# Fitting a nanobody to a Paenibacillus hydrolase

We begin with a nanobody of 121 residues that rests all three binding loops against a mostly helical surface of a Paenibacillus hydrolase, possibly just one domain of it. Every structure and outcome here is a computed prediction, untested by experiment.

The target: MDKRNYYVSVQSKTIMQDQGDAAYELEIEATPEEIIKLKELFEDVEYAEELTFSRAHFPGIPYHHDKENDAYDIYLKNVYQTLYSLGTDETKKHIQTMNVLD

The starting nanobody: EVQLVESGGGLVQPGGSLRLSCAASGFPFSYALMSWVRQAPGKGLEWVATIWPIIEKADYVDSVKGRFTISRDNAKKSLYLQMNSLRAEDTAVYYCAKSNYPGSVSAIDYRGQGTLVTVSS

Structure prediction before any mutation:
């Protein structure tokens, strides 16, 4: 219930209470519980990225689209949905222009 | 294939309560943004409520705030709408929907066949 402002970088998967300098930062209002869930989503994205990297890194293992690739797309979409739901009006408008939720 | 099956509609007196349910299948329910929309007789579709995946935040149209509660059970792949203090103006066919954004019926990917709610003396 104690909402605070946070600045989020999806690229670096960081959540800060101080406004950063980067053009890609998104501002949200969130409770500590909501921040925990967002961090868990970033961990899910990271896990899915690692699975994709590991298969590409070991030649001889068949590389094809599978559940891991679908998981990455789902998790990343959920990150942006979460940022949209918690975002300022400016953040919501920005996410809409990115077409990542379509 | 995506399936959404609504239930729990019926006839109720003003001031009464109903709980709508929606059974979902064919997509990763836990990660989907889910909505209730309704269509009153002779009217277009109206967005009623949305529940976000993950954080499970709820958004409502102003006319139902404080009376309706949207919820989800990811283990059962089910969406719910608890409707309290019902009014004649709530009479409509209620649809469970998979959507991309709250507040817009144009953002709906899929919807079910609907369940009729009639609020009448």
């Amino acid at each position: 219930m104690d909402k605070r402002n946070y600045y989020v970088s999806v690229q670096s998967k960081t959540i800060m209470q101080d406004q950063g300098d980067a053009a890609y930062e998104l501002e949200i209002e969130a409770t500590p519980e909501e921040i925990i869930k967002l961090k868990e989503l970033f961990e899910d994205v990271e896990y899915a990225e690692e699975l994709t990297f590991s298969r590409a890194h070991f030649p001889g293992i068949p590389y094809h689209h599978d559940k891991e690739n679908d998981a990455y797309d789902i998790y990343l979409k959920n990150v942006y949905q979460t940022l949209y739901s918690l975002g300022t009006d400016e953040t919501k408008k920005h996410i809409q222009t990115m077409n990542v939720l379509d | 294939e995506v399936q959404l099956v609504e239930s729990g509609g019926g006839l109720v007196q003003p001031g009464g309560s109903l709980r709508l349910s929606c059974a979902a299948s064919g997509f990763p329910f836990s990660y989907a943004l889910m909505s209730w929309v309704r269509q009153a007789p002779g009217k277009g579709l109206e967005w009623v409520a949305t529940i976000w995946p993950i954080i499970e935040k709820a958004d409502y149209v102003d006319s139902v705030k404080g009376r309706f509660t949207i919820s989800r059970d990811n283990a059962k792949k089910s969406l719910y709408l608890q409707m309290n203090s019902l009014r004649a103006e709530d009479t409509a066919v209620y649809y469970c929907a998979k959507s991309n954004y709250p507040g817009s019926v144009s953002a709906i990917d899929y919807r079910g066949q609907g369940t009729l709610v009639t609020v009448s003396s």

Numbering runs sequentially along each chain, not by an antibody scheme. In CDR1, the binder's Tyr31 lies against target Ile74, Tyr75 and Asn78. In CDR2, Trp52 covers target Gln81, Tyr84 and Ser85, Ile54 meets target Leu41, and Ile55 meets target Lys37 and Leu86. The binder's Lys57 hydrogen-bonds to the backbone of target Ser85. In CDR3, Tyr101 and Pro102 both lean on target Tyr84.

## Candidate 1

We change glutamate 56 to aspartate and serine 99 to threonine, and the modelled interface improves. Position 56 has no lasting contact either way, and Thr99 only grazes target Gln81, so the contacts hardly explain the gain. Both changes carry forward.

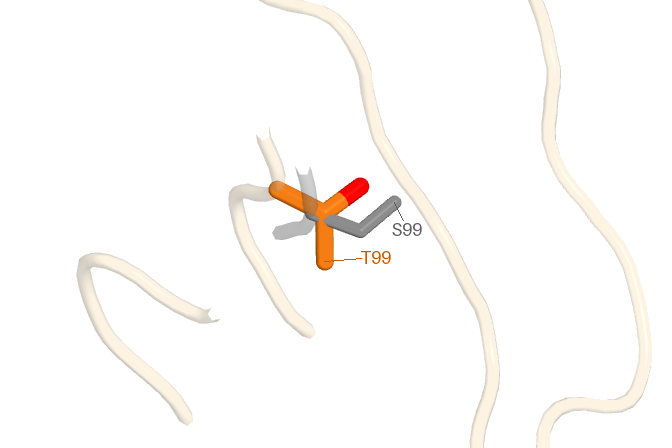
Serine 99 to threonine, with old side chains gray, new ones orange and target residues blue, though none is near enough to appear here. In every panel, a dashed line is a polar contact in that particular model; the description keeps to bonds found in a majority of the models.

## Candidate 2

With tyrosine 31 to asparagine, isoleucine 55 to threonine and proline 102 to methionine, the modelled interface deteriorates sharply. The original residues touch target Tyr75, Leu86 and Tyr84 respectively, among others, whereas the variant cannot be placed reliably. Lost nonpolar packing is a plausible cause, though no single change can be blamed.

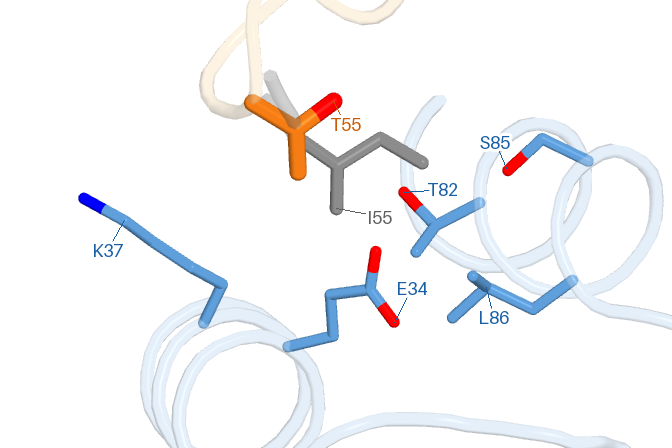
Isoleucine 55 to threonine, overlaid on the earlier pose near target Glu34, Lys37 and Leu86.

## Candidate 3

Next come leucine 33 to arginine, tryptophan 52 to methionine and proline 53 to glycine. The modelled interface deteriorates greatly. All three original residues touch target Gln81, the proline only faintly, and the new arrangement is uncertain. Adding a long, charged side chain while loosening CDR2 may disrupt this patch.

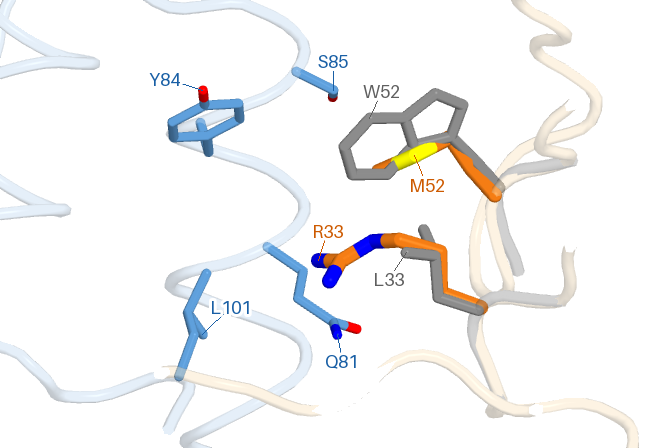
Tryptophan 52 to methionine and leucine 33 to arginine, overlaid on the earlier pose near target Gln81, Tyr84 and Ser85.

## Candidate 4

We change tyrosine 31 to tryptophan and tyrosine 101 to arginine, and the modelled interface deteriorates severely. The first tyrosine sits against target Ile74, Tyr75 and Asn78, the second against target Tyr84, Gln96 and Leu101. Two aromatic contacts are altered at once, and without a dependable pose we cannot see what replaces them.

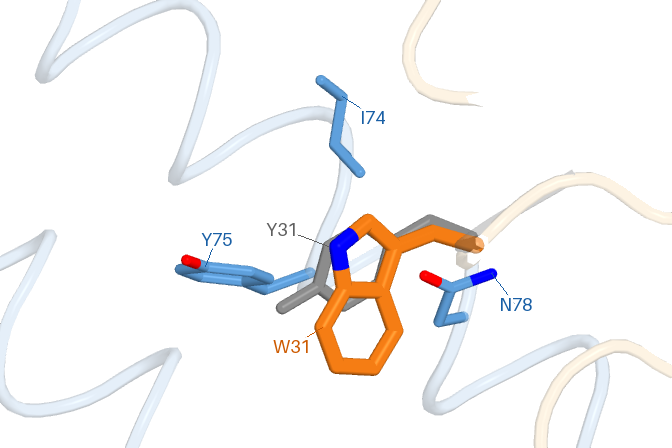
Tyrosine 31 to tryptophan, overlaid on the earlier pose beside target Ile74, Tyr75 and Asn78.

## Candidate 5

With tyrosine 31 to tryptophan alone, the modelled interface deteriorates, though less than in candidate 4. Tyrosine's packing and its backbone hydrogen bond to target Asn78 give way to an uncertain placement. Perhaps the larger ring fits poorly while the rest of the binder stays as it is.

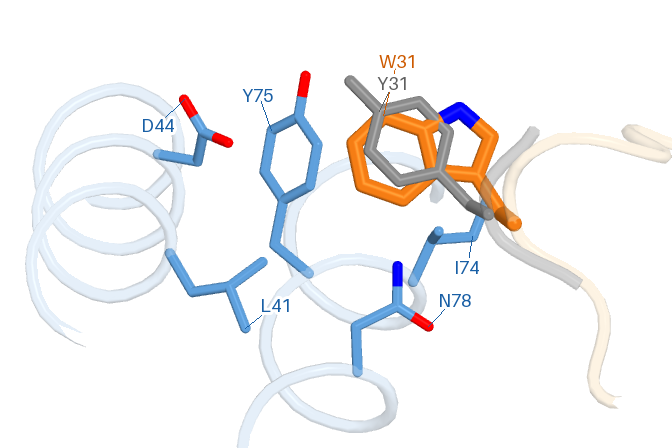
Tyrosine 31 to tryptophan among target Leu41, Asp44, Ile74, Tyr75 and Asn78.

## Candidate 6

Now we take serine 30 to glutamate, lysine 57 to arginine and threonine 99 to valine. The modelled interface deteriorates. Of the original three, only Lys57 makes a clear contact, with the backbone of target Ser85. The variant has no trustworthy pose, so the cause stays open. Candidate 1 remains the best design so far.

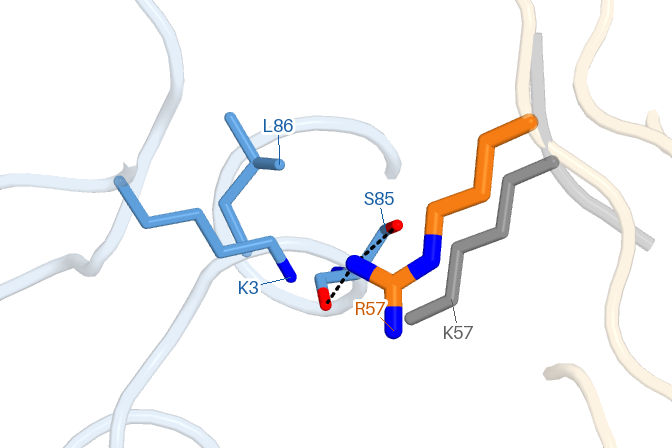
Lysine 57 to arginine near target Lys3, Ser85 and Leu86.

## Candidate 7

We change tyrosine 31 to tryptophan, tryptophan 52 to asparagine and tyrosine 101 to arginine, and the modelled interface improves.

The binder shifts its pose. Where Trp52 lay across the helix, Asn52 hydrogen-bonds to target Thr82 and the backbone of target Gln81. Arg101 gives up tyrosine's contact with target Tyr84, but bonds to the backbones of target Gln96 and Met98 and forms a salt bridge with target Asp102. Trp31 settles against target Tyr75 and Asn78.

Notice that only Asn52 separates this from candidate 4. A reasonable inference is that the smaller side chain permits a pose in which arginine reaches its partners. We cannot say that asparagine would help alone. All three changes carry forward.

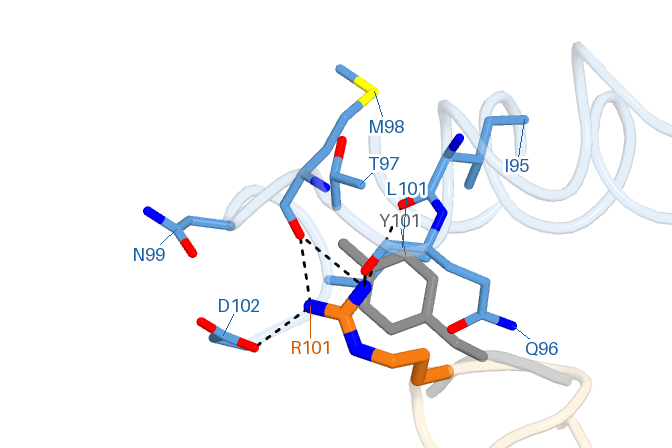
Tyrosine 101 to arginine near target Gln96, Met98 and Asp102, with the old binder overlaid on the new pose.

## Candidate 8

With lysine 57 to phenylalanine, the modelled interface deteriorates sharply. Both side chains touch target Ser85, and phenylalanine removes a positive charge near target Lys3, which looks attractive. But the binder loses hydrogen bonds from Asn52 to target Gln81 and from Pro102 to target Gln96, plus the salt bridge from Asp59 to target Lys92. The ring may nudge those polar partners apart, outweighing the contacts gained at binder Trp31 and Asn100.

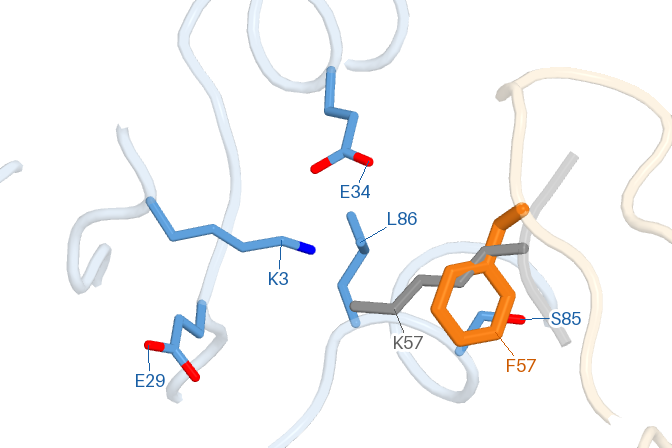
Lysine 57 to phenylalanine near target Lys3, Glu34, Ser85 and Leu86.

## Candidate 9

We change asparagine 100 to lysine, and the modelled interface deteriorates greatly. Asn100 bonds to target Gln81 through its own backbone, which lysine could do in principle, yet no convincing pose emerges. Repulsion from nearby target Lys77 or an altered loop shape could be responsible.

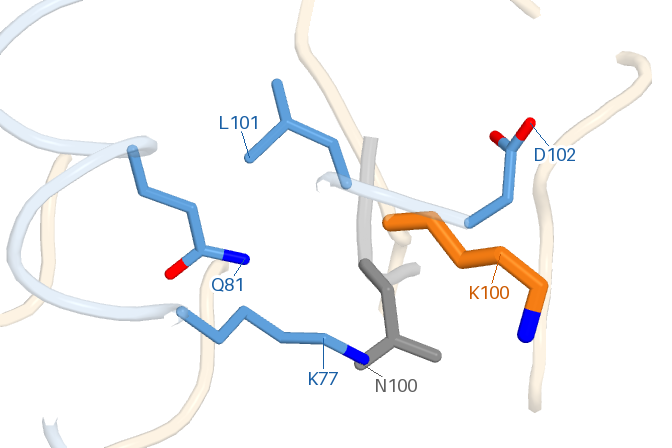
Asparagine 100 to lysine near target Lys77, Gln81, Leu101 and Asp102.

## Candidate 10

Here we take tryptophan 31 to tyrosine, asparagine 52 to tryptophan and alanine 107 to glycine. The modelled interface deteriorates severely. Tyr31 still meets the helix, but Trp52 lacks asparagine's bond to target Thr82, and Gly107 loses a faint contact with target Leu101. As in candidate 4, Arg101 may pair badly with a bulky position 52, although these changes are not separated.

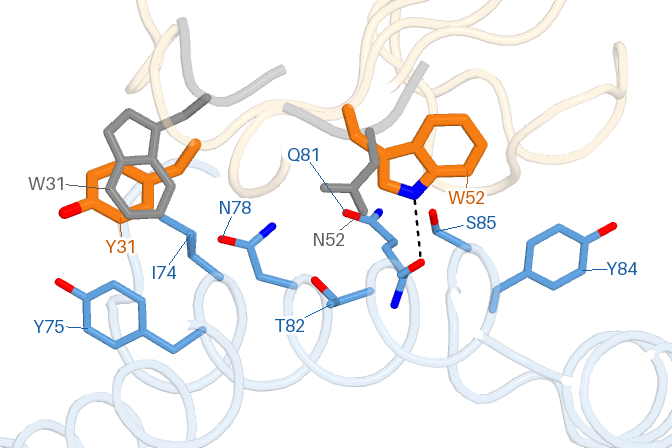
Tryptophan 31 to tyrosine and asparagine 52 to tryptophan along target Tyr75, Asn78, Gln81 and Thr82.

## Candidate 11

With serine 30 to arginine, the modelled interface improves. Neither residue holds a contact with the target. Next door, however, the binder's Trp31 gains packing against target Ile74 and a backbone hydrogen bond to target Asn78, while Asp59 loses its salt bridge to target Lys92. The benefit may be indirect, through the seating of CDR1. This becomes the best design so far.

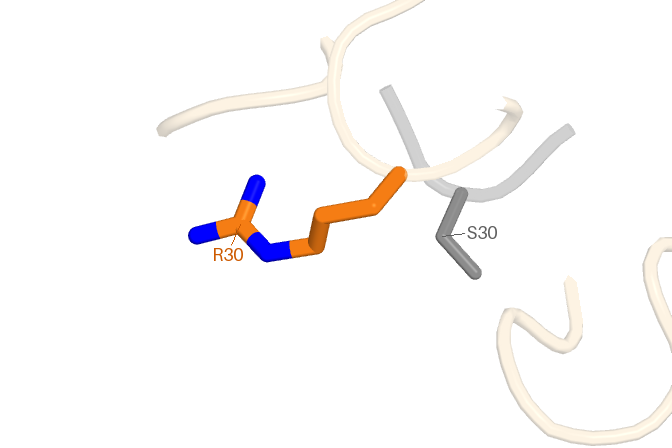
Serine 30 to arginine, with no target residue close enough to draw.

## Candidate 12

We change tryptophan 31 to tyrosine, asparagine 52 to tryptophan and arginine 101 to tyrosine, and the modelled interface deteriorates sharply. The original aromatic packing returns, but the hydrogen bonds to target Thr82 and Met98 and the salt bridge to target Asp102 are among the losses. This reverses candidate 7 and suggests that its polar network suits the site better than broad ring contacts.

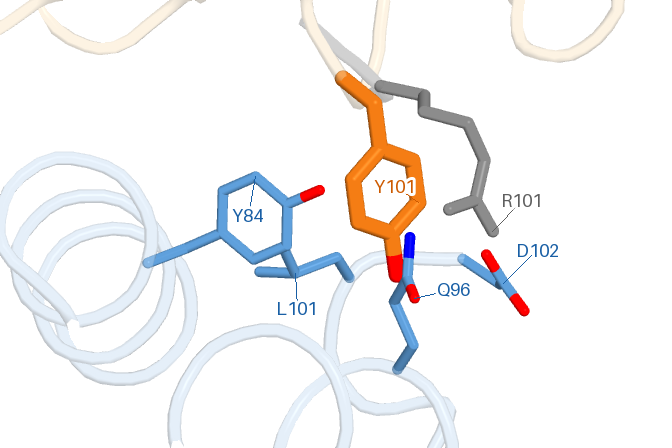
Arginine 101 to tyrosine near target Tyr84, Gln96, Leu101 and Asp102, with the old binder overlaid on the new pose.

## Candidate 13

Next are isoleucine 54 to threonine and aspartate 59 to glutamine. The modelled interface deteriorates greatly, leaving the binder's position in doubt. Ile54 rests on target Leu41 and Asn78, while Asp59 only brushes target Tyr84 and Ser85. Threonine offers the leucine less nonpolar surface, a possible cause, though losing aspartate's charge could also matter.

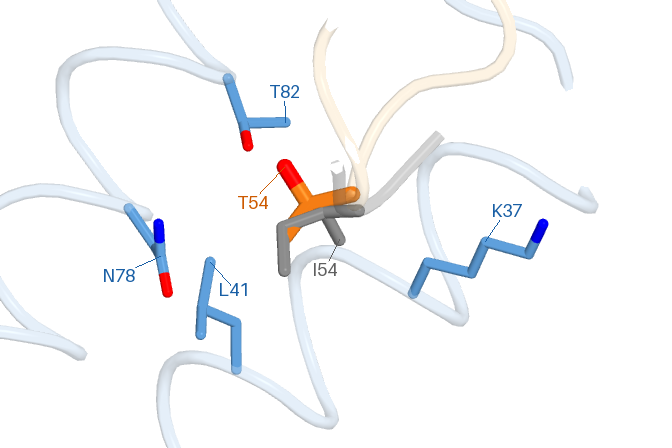
Isoleucine 54 to threonine, overlaid on the earlier pose near target Leu41 and Asn78.

## Candidate 14

With isoleucine 55 to arginine and threonine 99 to aspartate, the modelled interface deteriorates severely. Ile55 nestles among target Glu34, Lys37, Thr82 and Leu86, and Thr99 skims target Gln81. We get no reliable pose, but either new charge could be costly to shield from water.

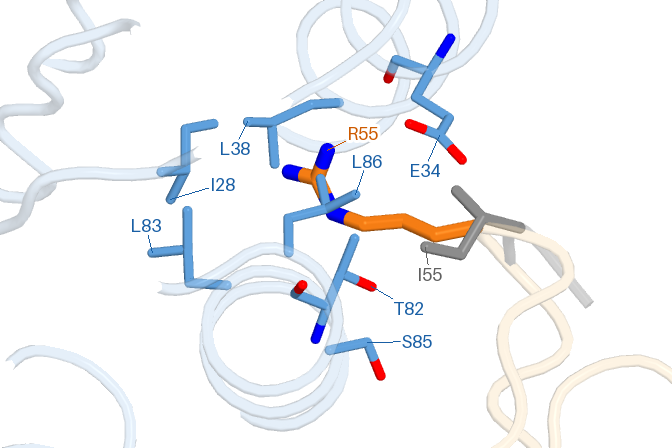
Isoleucine 55 to arginine, overlaid on the earlier pose near target Glu34, Leu38, Thr82 and Leu86.

## Candidate 15

We take isoleucine 55 to tyrosine, aspartate 59 to asparagine and asparagine 100 to threonine. The modelled interface deteriorates sharply, and the new contacts are uncertain. Tyrosine may be too large for isoleucine's niche by target Leu86, and branched threonine may disturb the backbone bond to target Gln81. Neither effect can be separated from the change at position 59.

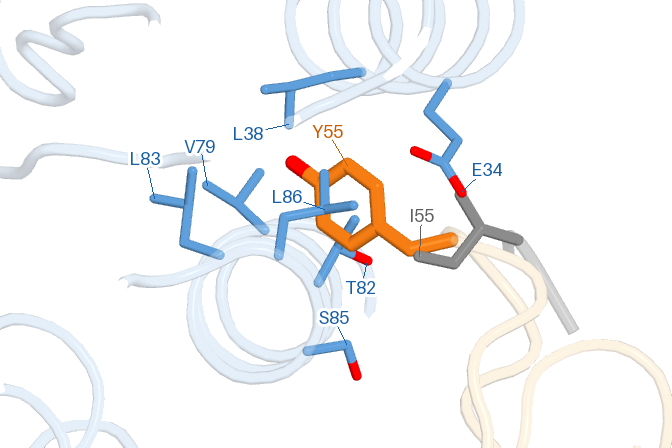
Isoleucine 55 to tyrosine, overlaid on the earlier pose near target Leu38, Thr82 and Leu86.

## Candidate 16

When we change leucine 33 to glycine and proline 102 to valine, the modelled interface deteriorates greatly. Leu33 rests against target Gln81, while Pro102 touches target Tyr84 and bonds through its backbone to target Gln96. The variant cannot be placed with confidence, perhaps because it sheds packing and loosens two loops together.

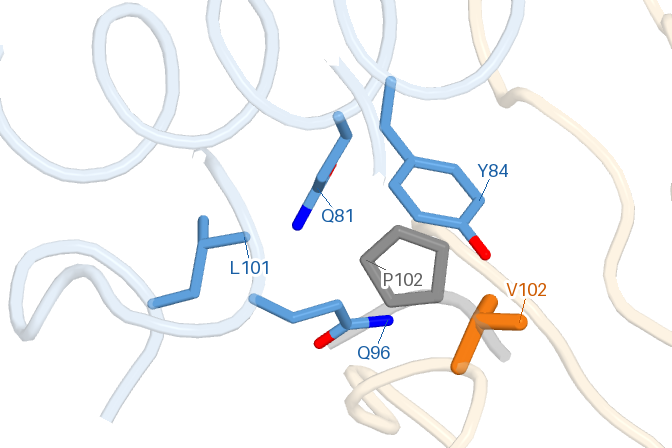
Proline 102 to valine, overlaid on the earlier pose near target Tyr84 and Gln96.

## What this target wants

The best design overall is candidate 11, whose interface is confidently predicted and far improved over the start. It carries Arg30, Trp31, Asn52, Asp56, Thr99 and Arg101.

Its sequence: EVQLVESGGGLVQPGGSLRLSCAASGFPFRWALMSWVRQAPGKGLEWVATINPIIDKADYVDSVKGRFTISRDNAKKSLYLQMNSLRAEDTAVYYCAKTNRPGSVSAIDYRGQGTLVTVSS

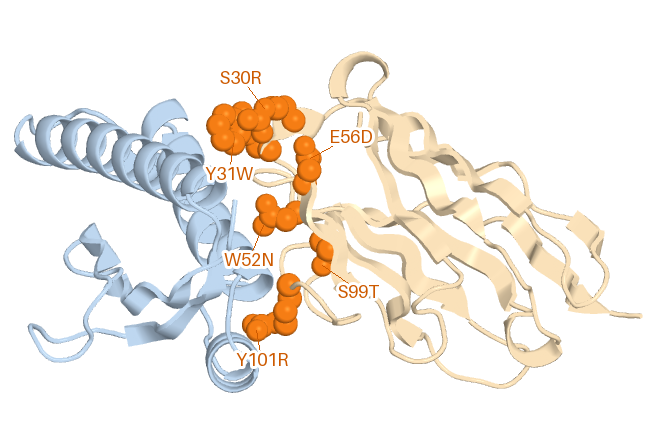
The whole final complex, with the target pale blue, the binder pale orange and side chains that differ from the start as orange spheres.

The predictions favor a polar network supported by nonpolar packing. On the binder, that means a small hydrogen-bonding side chain at 52 for target Gln81 and Thr82, arginine at 101 for target Gln96, Met98 and Asp102, and an aromatic ring at 31 for target Ile74 and Tyr75. Treat these as a set, since Trp31 and Arg101 are favored only alongside Asn52.

Around them, the predictions favor keeping isoleucines at 54 and 55, along with Leu33, Asn100 and Pro102, though most of these are varied only in combination. Arginine at 30 appears to help indirectly.

They argue against phenylalanine at 57, lysine at 100 and pairing Trp52 with Arg101. More tentatively, they also disfavor polar, charged or bulky replacements for the two CDR2 isoleucines.